The starting design is a 124-residue nanobody that the modelling cannot place with confidence on its target, a DUF115 domain-containing protein from the TACK group. All structures and outcomes here come from computation rather than experiment.

Target sequence: MAQALVEEYRFGRIVIEGKAYERDVIVTPSGVLSPWWRKEGHLLTLEDLEEAAEAQVDCVVIGTGYSGMMEVLDDVVERFRKKGVKVYIADTRKAVEIYNQLVQKGAKVLAAFHLTC

Starting binder sequence: QVQLQESGGGLVQPGGSLRLSCAASGFDLDVGTMSWVRQAPGEGREWVSGIMYDFDLEDYADSVKGRFTIARDNVKNTLYLLMDSLKSDDTAVYYCAKFPSYSFHSNGNTYLSWGQGTQVTVSS

Here is the predicted structure of the unmutated complex.
Amino acid sequence: MAQALVEEYRFGRIVIEGKAYERDVIVTPSGVLSPWWRKEGHLLTLEDLEEAAEAQVDCVVIGTGYSGMMEVLDDVVERFRKKGVKVYIADTRKAVEIYNQLVQKGAKVLAAFHLTC
Amino acid sequence: QVQLQESGGGLVQPGGSLRLSCAASGFDLDVGTMSWVRQAPGEGREWVSGIMYDFDLEDYADSVKGRFTIARDNVKNTLYLLMDSLKSDDTAVYYCAKFPSYSFHSNGNTYLSWGQGTQVTVSS
Repeated sequence: MAQALVEEYRFGRIVIEGKAYERDVIVTPSGVLSPWWRKEGHLLTLEDLEEAAEAQVDCVVIGTGYSGMMEVLDDVVERFRKKGVKVYIADTRKAVEIYNQLVQKGAKVLAAFHLTC
Repeated sequence: QVQLQESGGGLVQPGGSLRLSCAASGFDLDVGTMSWVRQAPGEGREWVSGIMYDFDLEDYADSVKGRFTIARDNVKNTLYLLMDSLKSDDTAVYYCAKFPSYSFHSNGNTYLSWGQGTQVTVSS
């Protein structure tokens, strides 16, 4: 069965498989993890992905917030690049578009969506 | 070795138009993300526009949205920036840049390669 699409996203709210999430999410082929918490709210480090960093995926999509305020450290990108996994980074509105297109093409995706600023 | 060469800059009056070109060698433009970035005198670099070829998706900084258009010609291996309704605030050196396949915006300043830049001056 294909991975679920994001049905709706607006500031502070994302809908996946009919369920609304109002805290940040990680999405994998296995399901949705929420709440997703980071040590520093506007900074994504590799540690913040914990077990999800080991997911067997074709692509990673990172939504940096509605206004794109979350910074992504280079070590996050480098970890996946070394595995041959492409990492896409955009504000969360664009990141949802990218995520849905990848899933519609049959890719297995790890997504990390910051829902607010 | 990846090389990028910008051209098409010049002096133009407010309200005028220019088309910038970025010729690429050493790689094909049909994979990953390319961006236009500008730097005005005494200022930091400002991301202007980018295109993710994998998705045919493009994005623009708010300051240029509706006035600038990013475009590509994969046959000529060339990226373009079509600039309309130019303002004095658009005066800058414009660079094209190749990102690894990961960002519309540079938030870690990790570009794989840069062009040499082309000067755009908007003045009466």

Residues are numbered sequentially along each chain, not by an antibody scheme. Each candidate is made by changing the parent, the best binder design so far.

Problem. N107W changes CDR3, where the asparagine has no reliable contacts to go by. Is it a gain or a loss for binding?

Solution. Seemingly neither: the prediction is a wash, and the parent stays. The binder still has no clear placement, so a large aromatic here appears insufficient to anchor it.

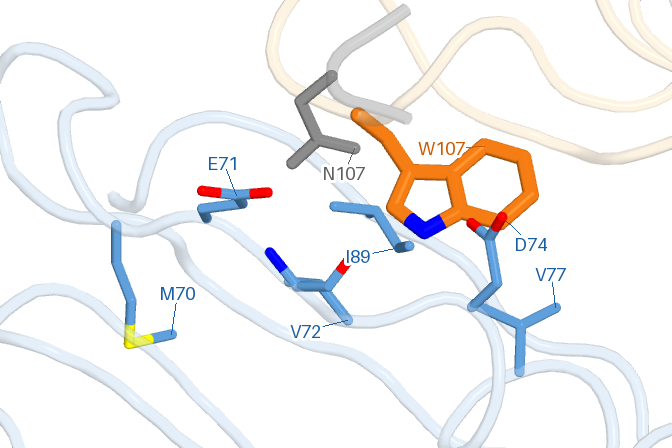
N107W, with the old side chain in gray, the new in orange, and target residues including M70, E71 and V72 in blue. Throughout, dashed lines are the polar contacts of just the one model drawn; the text follows the consensus of the predictions, so the two can differ.

Problem. F55I replaces a CDR2 phenylalanine whose contacts are likewise uncertain. Does it make the binder bind better?

Solution. Yes, predicted binding goes up, and this candidate becomes the parent. The binder now takes a definite position, with I55 against target Y88 and I98 and its backbone hydrogen-bonded to target Q101. The smaller, branched side chain probably fits this hydrophobic patch more easily.

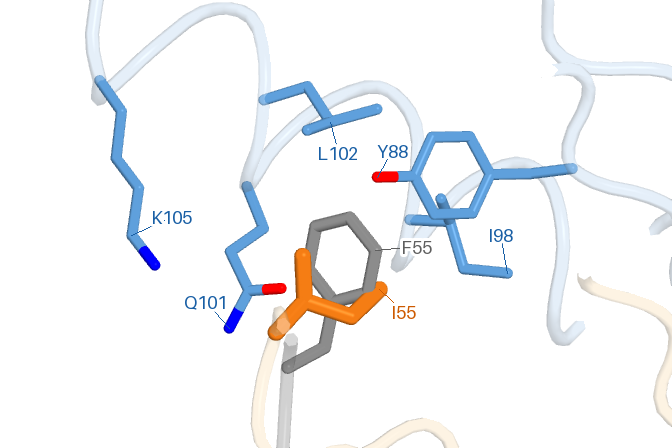
F55I beside target Y88, I98 and Q101.

Problem. In CDR3, Y102 rests on target K86 and Y88 and shares a backbone hydrogen bond with target I89. Is binding better after Y102L, or not?

Solution. It is predicted to be worse, so the change is dropped. Leucine keeps those contacts, while binder M52 leaves target Y88 and binder D59 gains a salt bridge to target K94. Leucine may cover the target's strand less fully than the ring does.

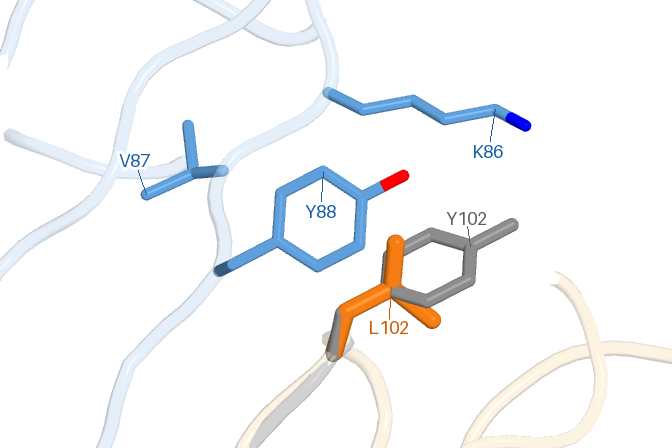
Y102L beside target K86, V87 and Y88.

Problem. In CDR3, F104 pairs its backbone with target I89 and leans on target K94, while N109 grazes target D74. Is there any binding penalty from F104Y/N109T?

Solution. Yes, a large predicted penalty, and the parent stays. The binder can no longer be placed reliably. Burying the added hydroxyl at 104 could be costly, but either change may be responsible.

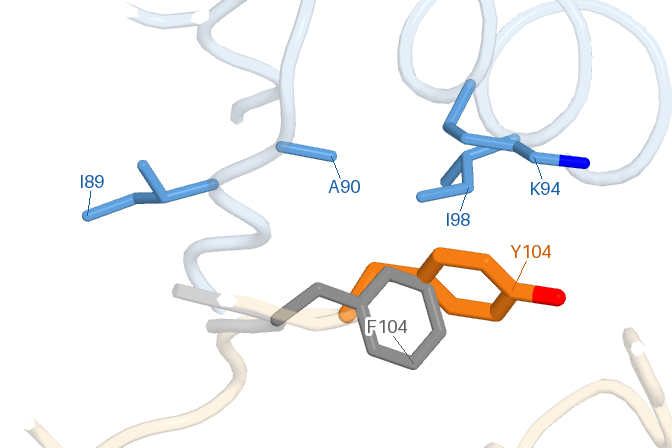
F104Y beside target I89, A90, K94 and I98.

Problem. Binder L57 in CDR2 lies on the target helix at K94, E97 and I98, and Y102 lies along the target strand at K86, Y88 and I89. Does L57Y/Y102N improve recognition of the target?

Solution. No, predicted recognition worsens, and neither change is kept. The placement again becomes uncertain. Tyrosine may crowd the helix, or asparagine may offer the strand too little surface.

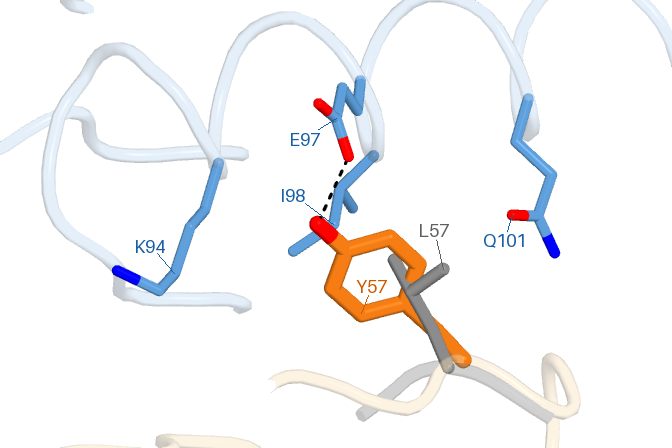
L57Y beside target K94, E97, I98 and Q101.

Problem. L57I/S103R changes the same helix-facing leucine and a CDR3 serine that just brushes target I89. Is this candidate going to bind worse?

Solution. No, it is predicted to bind far better and becomes the parent. I57 meets target E97, I98 and Q101, and R103 lies against target I89. Isoleucine's branching may suit the helix, and arginine's long chain offers more packing surface than serine, but their contributions cannot be separated.

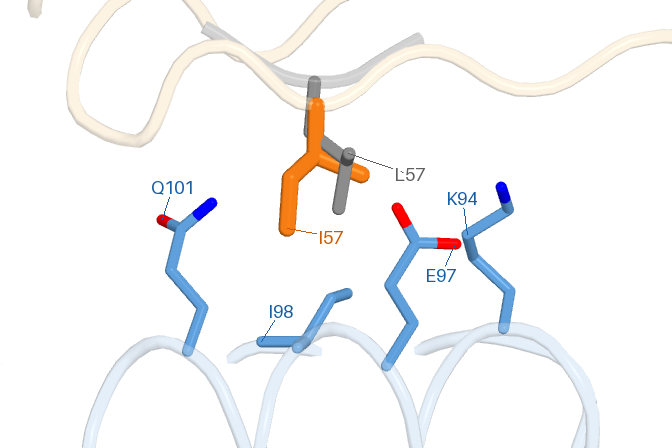
L57I beside target K94, E97, I98 and Q101.

Problem. Y53 in CDR2 makes no lasting contact, while binder F104 touches target K94 and the backbone of target I89. Is Y53A/F104L a gain or a loss?

Solution. A predicted gain, and both changes carry forward. L104 keeps those contacts and adds target A90. Binder Y102 also shifts from target K86 and Y88 to V77, R81 and V87. Trimming one or both rings may let CDR3 settle more snugly.

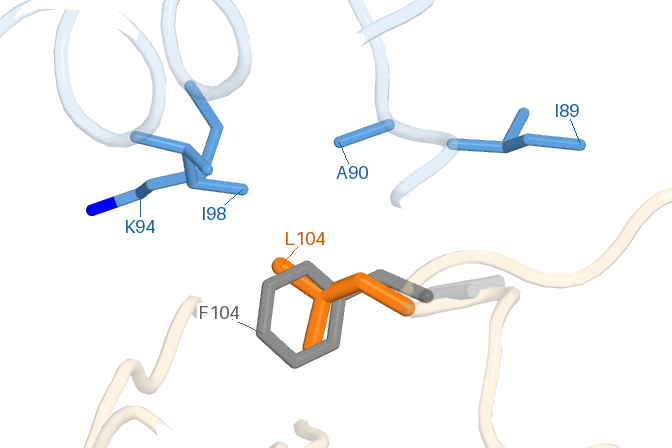
F104L beside target I89, A90, K94 and I98.

Problem. N107K/Y111I changes two CDR3 residues with no consistent hold on the target. Does it make the binder bind better?

Solution. No, predicted binding stays about the same, and the parent is retained. K107 hydrogen-bonds to the backbone of target M69 and touches target E71, while I111 stays out of contact. Such peripheral contacts may only repay the cost of immobilizing a flexible lysine.

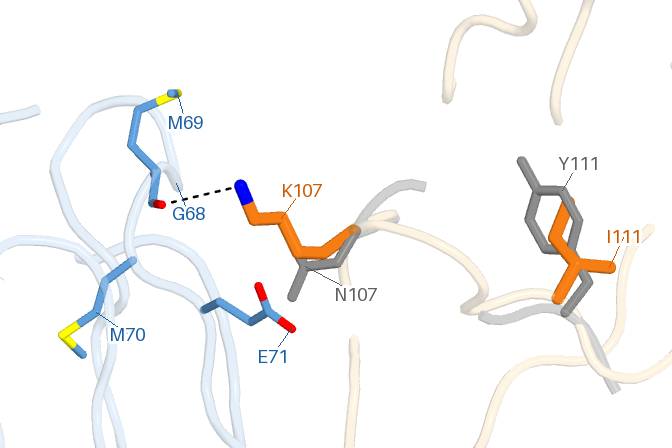
N107K/Y111I with target G68, M69, M70 and E71.

Problem. Binder Y102 now nestles among target V77, R81, V87 and I89, keeping its backbone bond to I89. Is binding better after Y102L in this parent, or not?

Solution. It is predicted to be far worse, and the parent stays. Leucine keeps the backbone bond but sits on target K86 and Y88 instead. Binder H105 loses target A90 and D91, while binder M52 picks up target I98. Tyrosine's reach across strand and helix probably helps seat the whole loop.

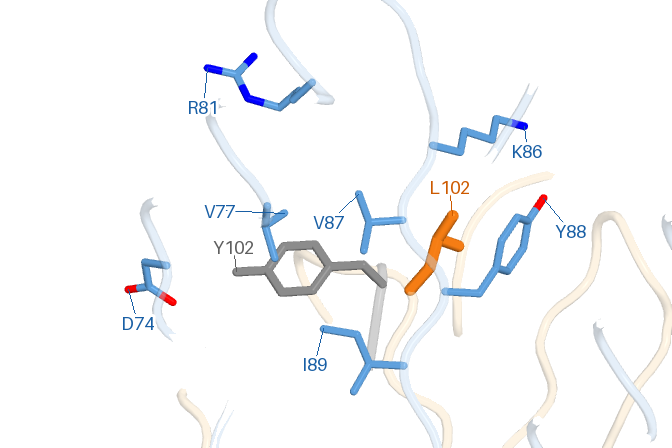
Y102L with target V77, R81 and K86 through I89.

Problem. Y102L/N107K changes that same nestled tyrosine and an asparagine with no stable contact. Is there any binding penalty?

Solution. Yes, the computed penalty is large, and the candidate is discarded. L102 again moves to target K86 and Y88, and K107 only skims target M69. The lysine apparently cannot make up for the missing ring.

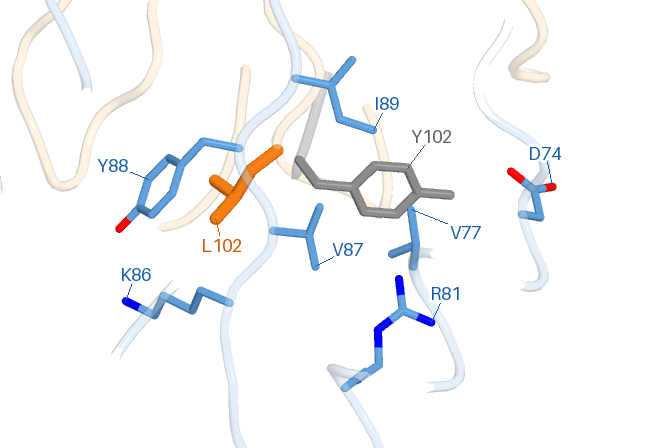
Y102L with target D74, V77, R81 and K86 through I89.

Problem. In CDR2, the backbone of E58 hydrogen-bonds to target K94, and D59 touches that lysine while lying near the like-charged target D91. Does E58M/D59W improve recognition?

Solution. No, modelled recognition worsens greatly, and the parent stays. No dependable placement remains. Any relief of repulsion may be outweighed by tryptophan's bulk or by losing negative charge near target K94.

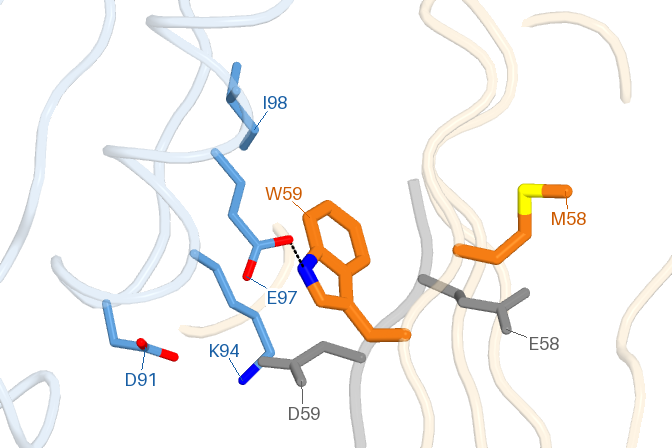
E58M/D59W beside target D91, K94, E97 and I98.

Problem. D28 in CDR1 has no regular contact with the target. Is the D28S candidate going to bind worse?

Solution. No, it is expected to bind about equally, and the parent is unchanged. Serine makes no steady contact either, which probably explains the indifference.

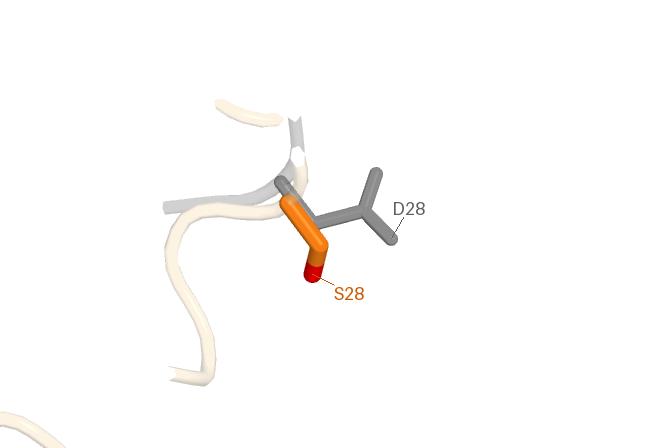
D28S, with no target residue near enough to draw.

Problem. D30, also in CDR1, likewise makes no lasting contact. Is D30I a gain or a loss for binding?

Solution. A large predicted loss, so it is not kept. Isoleucine does not engage the target either, and the contacts do not explain the result.

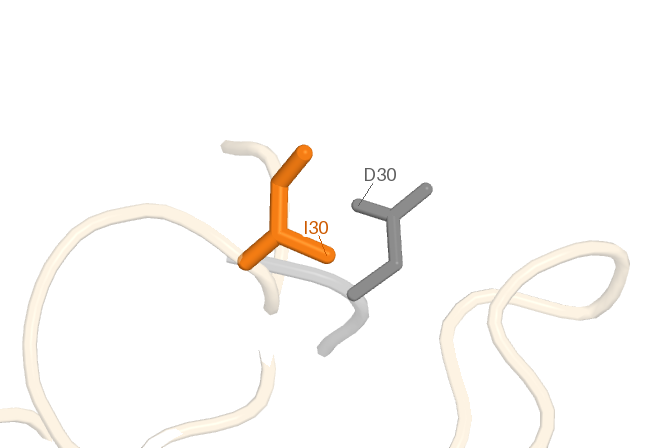
D30I, with no target residue near enough to draw.

Problem. D30I/Y102L changes that noncontacting aspartate and the tyrosine lying against target V77, R81, V87 and I89. Does the pair make the binder bind better?

Solution. No, it is predicted to bind far worse, and the parent stays. L102 shifts to target K86 and Y88, binder L104 and H105 lose target A90, and H105 loses its hydrogen bond to target D91. Each change is harmful alone, and neither rescues the other.

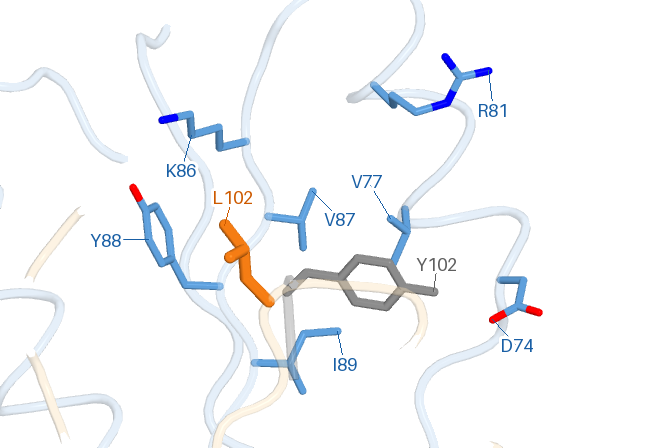
Y102L with target V77, R81 and K86 through I89.

Problem. M52 in CDR2 rests against target Y88. Is binding better after M52L, or not?

Solution. Computed binding is far worse, so methionine stays. L52 touches target Y88 and I98, but binder I57 loses target K94, and binder Y102 slips from target V77 and R81 to K86 and Y88. The branched side chain may nudge both loops out of place.

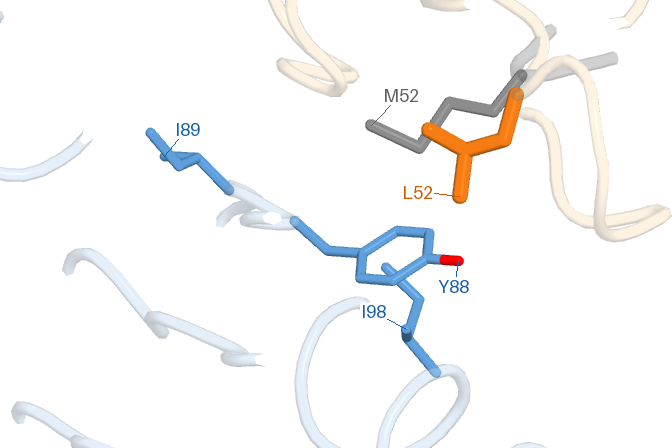
M52L beside target Y88, I89 and I98.

Problem. Binder E58 bonds through its backbone to target K94, and Y102 occupies its site by target V77 and R81. Is there any binding penalty from E58K/Y102L?

Solution. Yes, a heavy one is predicted, and the parent stands. K58 keeps the backbone bond, but L102 moves to target K86 and Y88, and CDR3 loses contacts at target A90 and D91. Y102L alone is very costly, so the effect of the charge reversal is unclear.

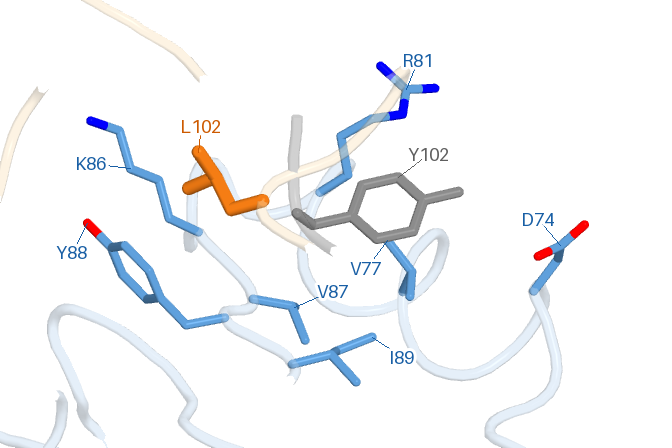
Y102L with target D74, V77, R81 and K86 through I89.

The best design overall is Y53A/F55I/L57I/S103R/F104L. It has a confidently modelled interface and is predicted to bind far better than the start.

Final binder sequence: QVQLQESGGGLVQPGGSLRLSCAASGFDLDVGTMSWVRQAPGEGREWVSGIMADIDIEDYADSVKGRFTIARDNVKNTLYLLMDSLKSDDTAVYYCAKFPSYRLHSNGNTYLSWGQGTQVTVSS

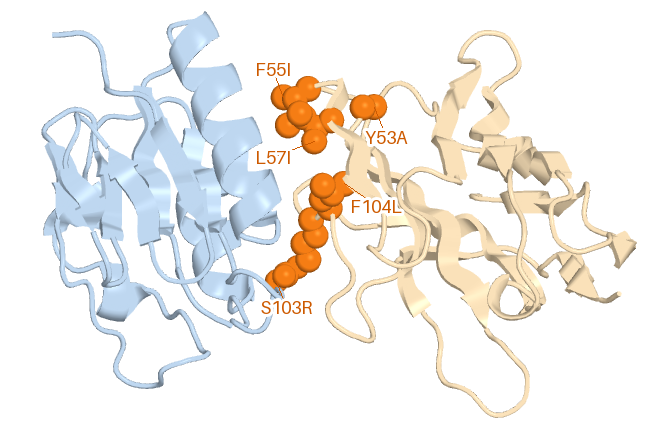
The final complex, with the target pale blue, the binder pale orange, and side chains that differ from the start as orange spheres.

The predictions favor a binder whose CDR3 pairs with the target strand, through backbone hydrogen bonds from positions 102 and 104 to target I89. Tyrosine is preferred at 102, where it reaches target V77, R81 and V87. Arginine at 103 and leucine at 104 also fit, though each arrives with a second change. In the final model, R103 forms a salt bridge with target D74 and a hydrogen bond to the backbone of target V72, while L104 and H105 cover target A90, D91 and K94.

In CDR2, they favor flexible methionine at 52 and compact isoleucine at 55, and probably at 57, over the hydrophobic patch around target Y88 and I98. Acidic binder residues border this core, with D54 pairing with target K86 and framework D62 with target R93.

The predictions argue against leucine at 52 or 102 and isoleucine at 30. Larger aromatics at 57, 59 and 104 are also suspect, though they appear only in paired changes. An added contact is not expected to help if it comes at the cost of unseating Y102.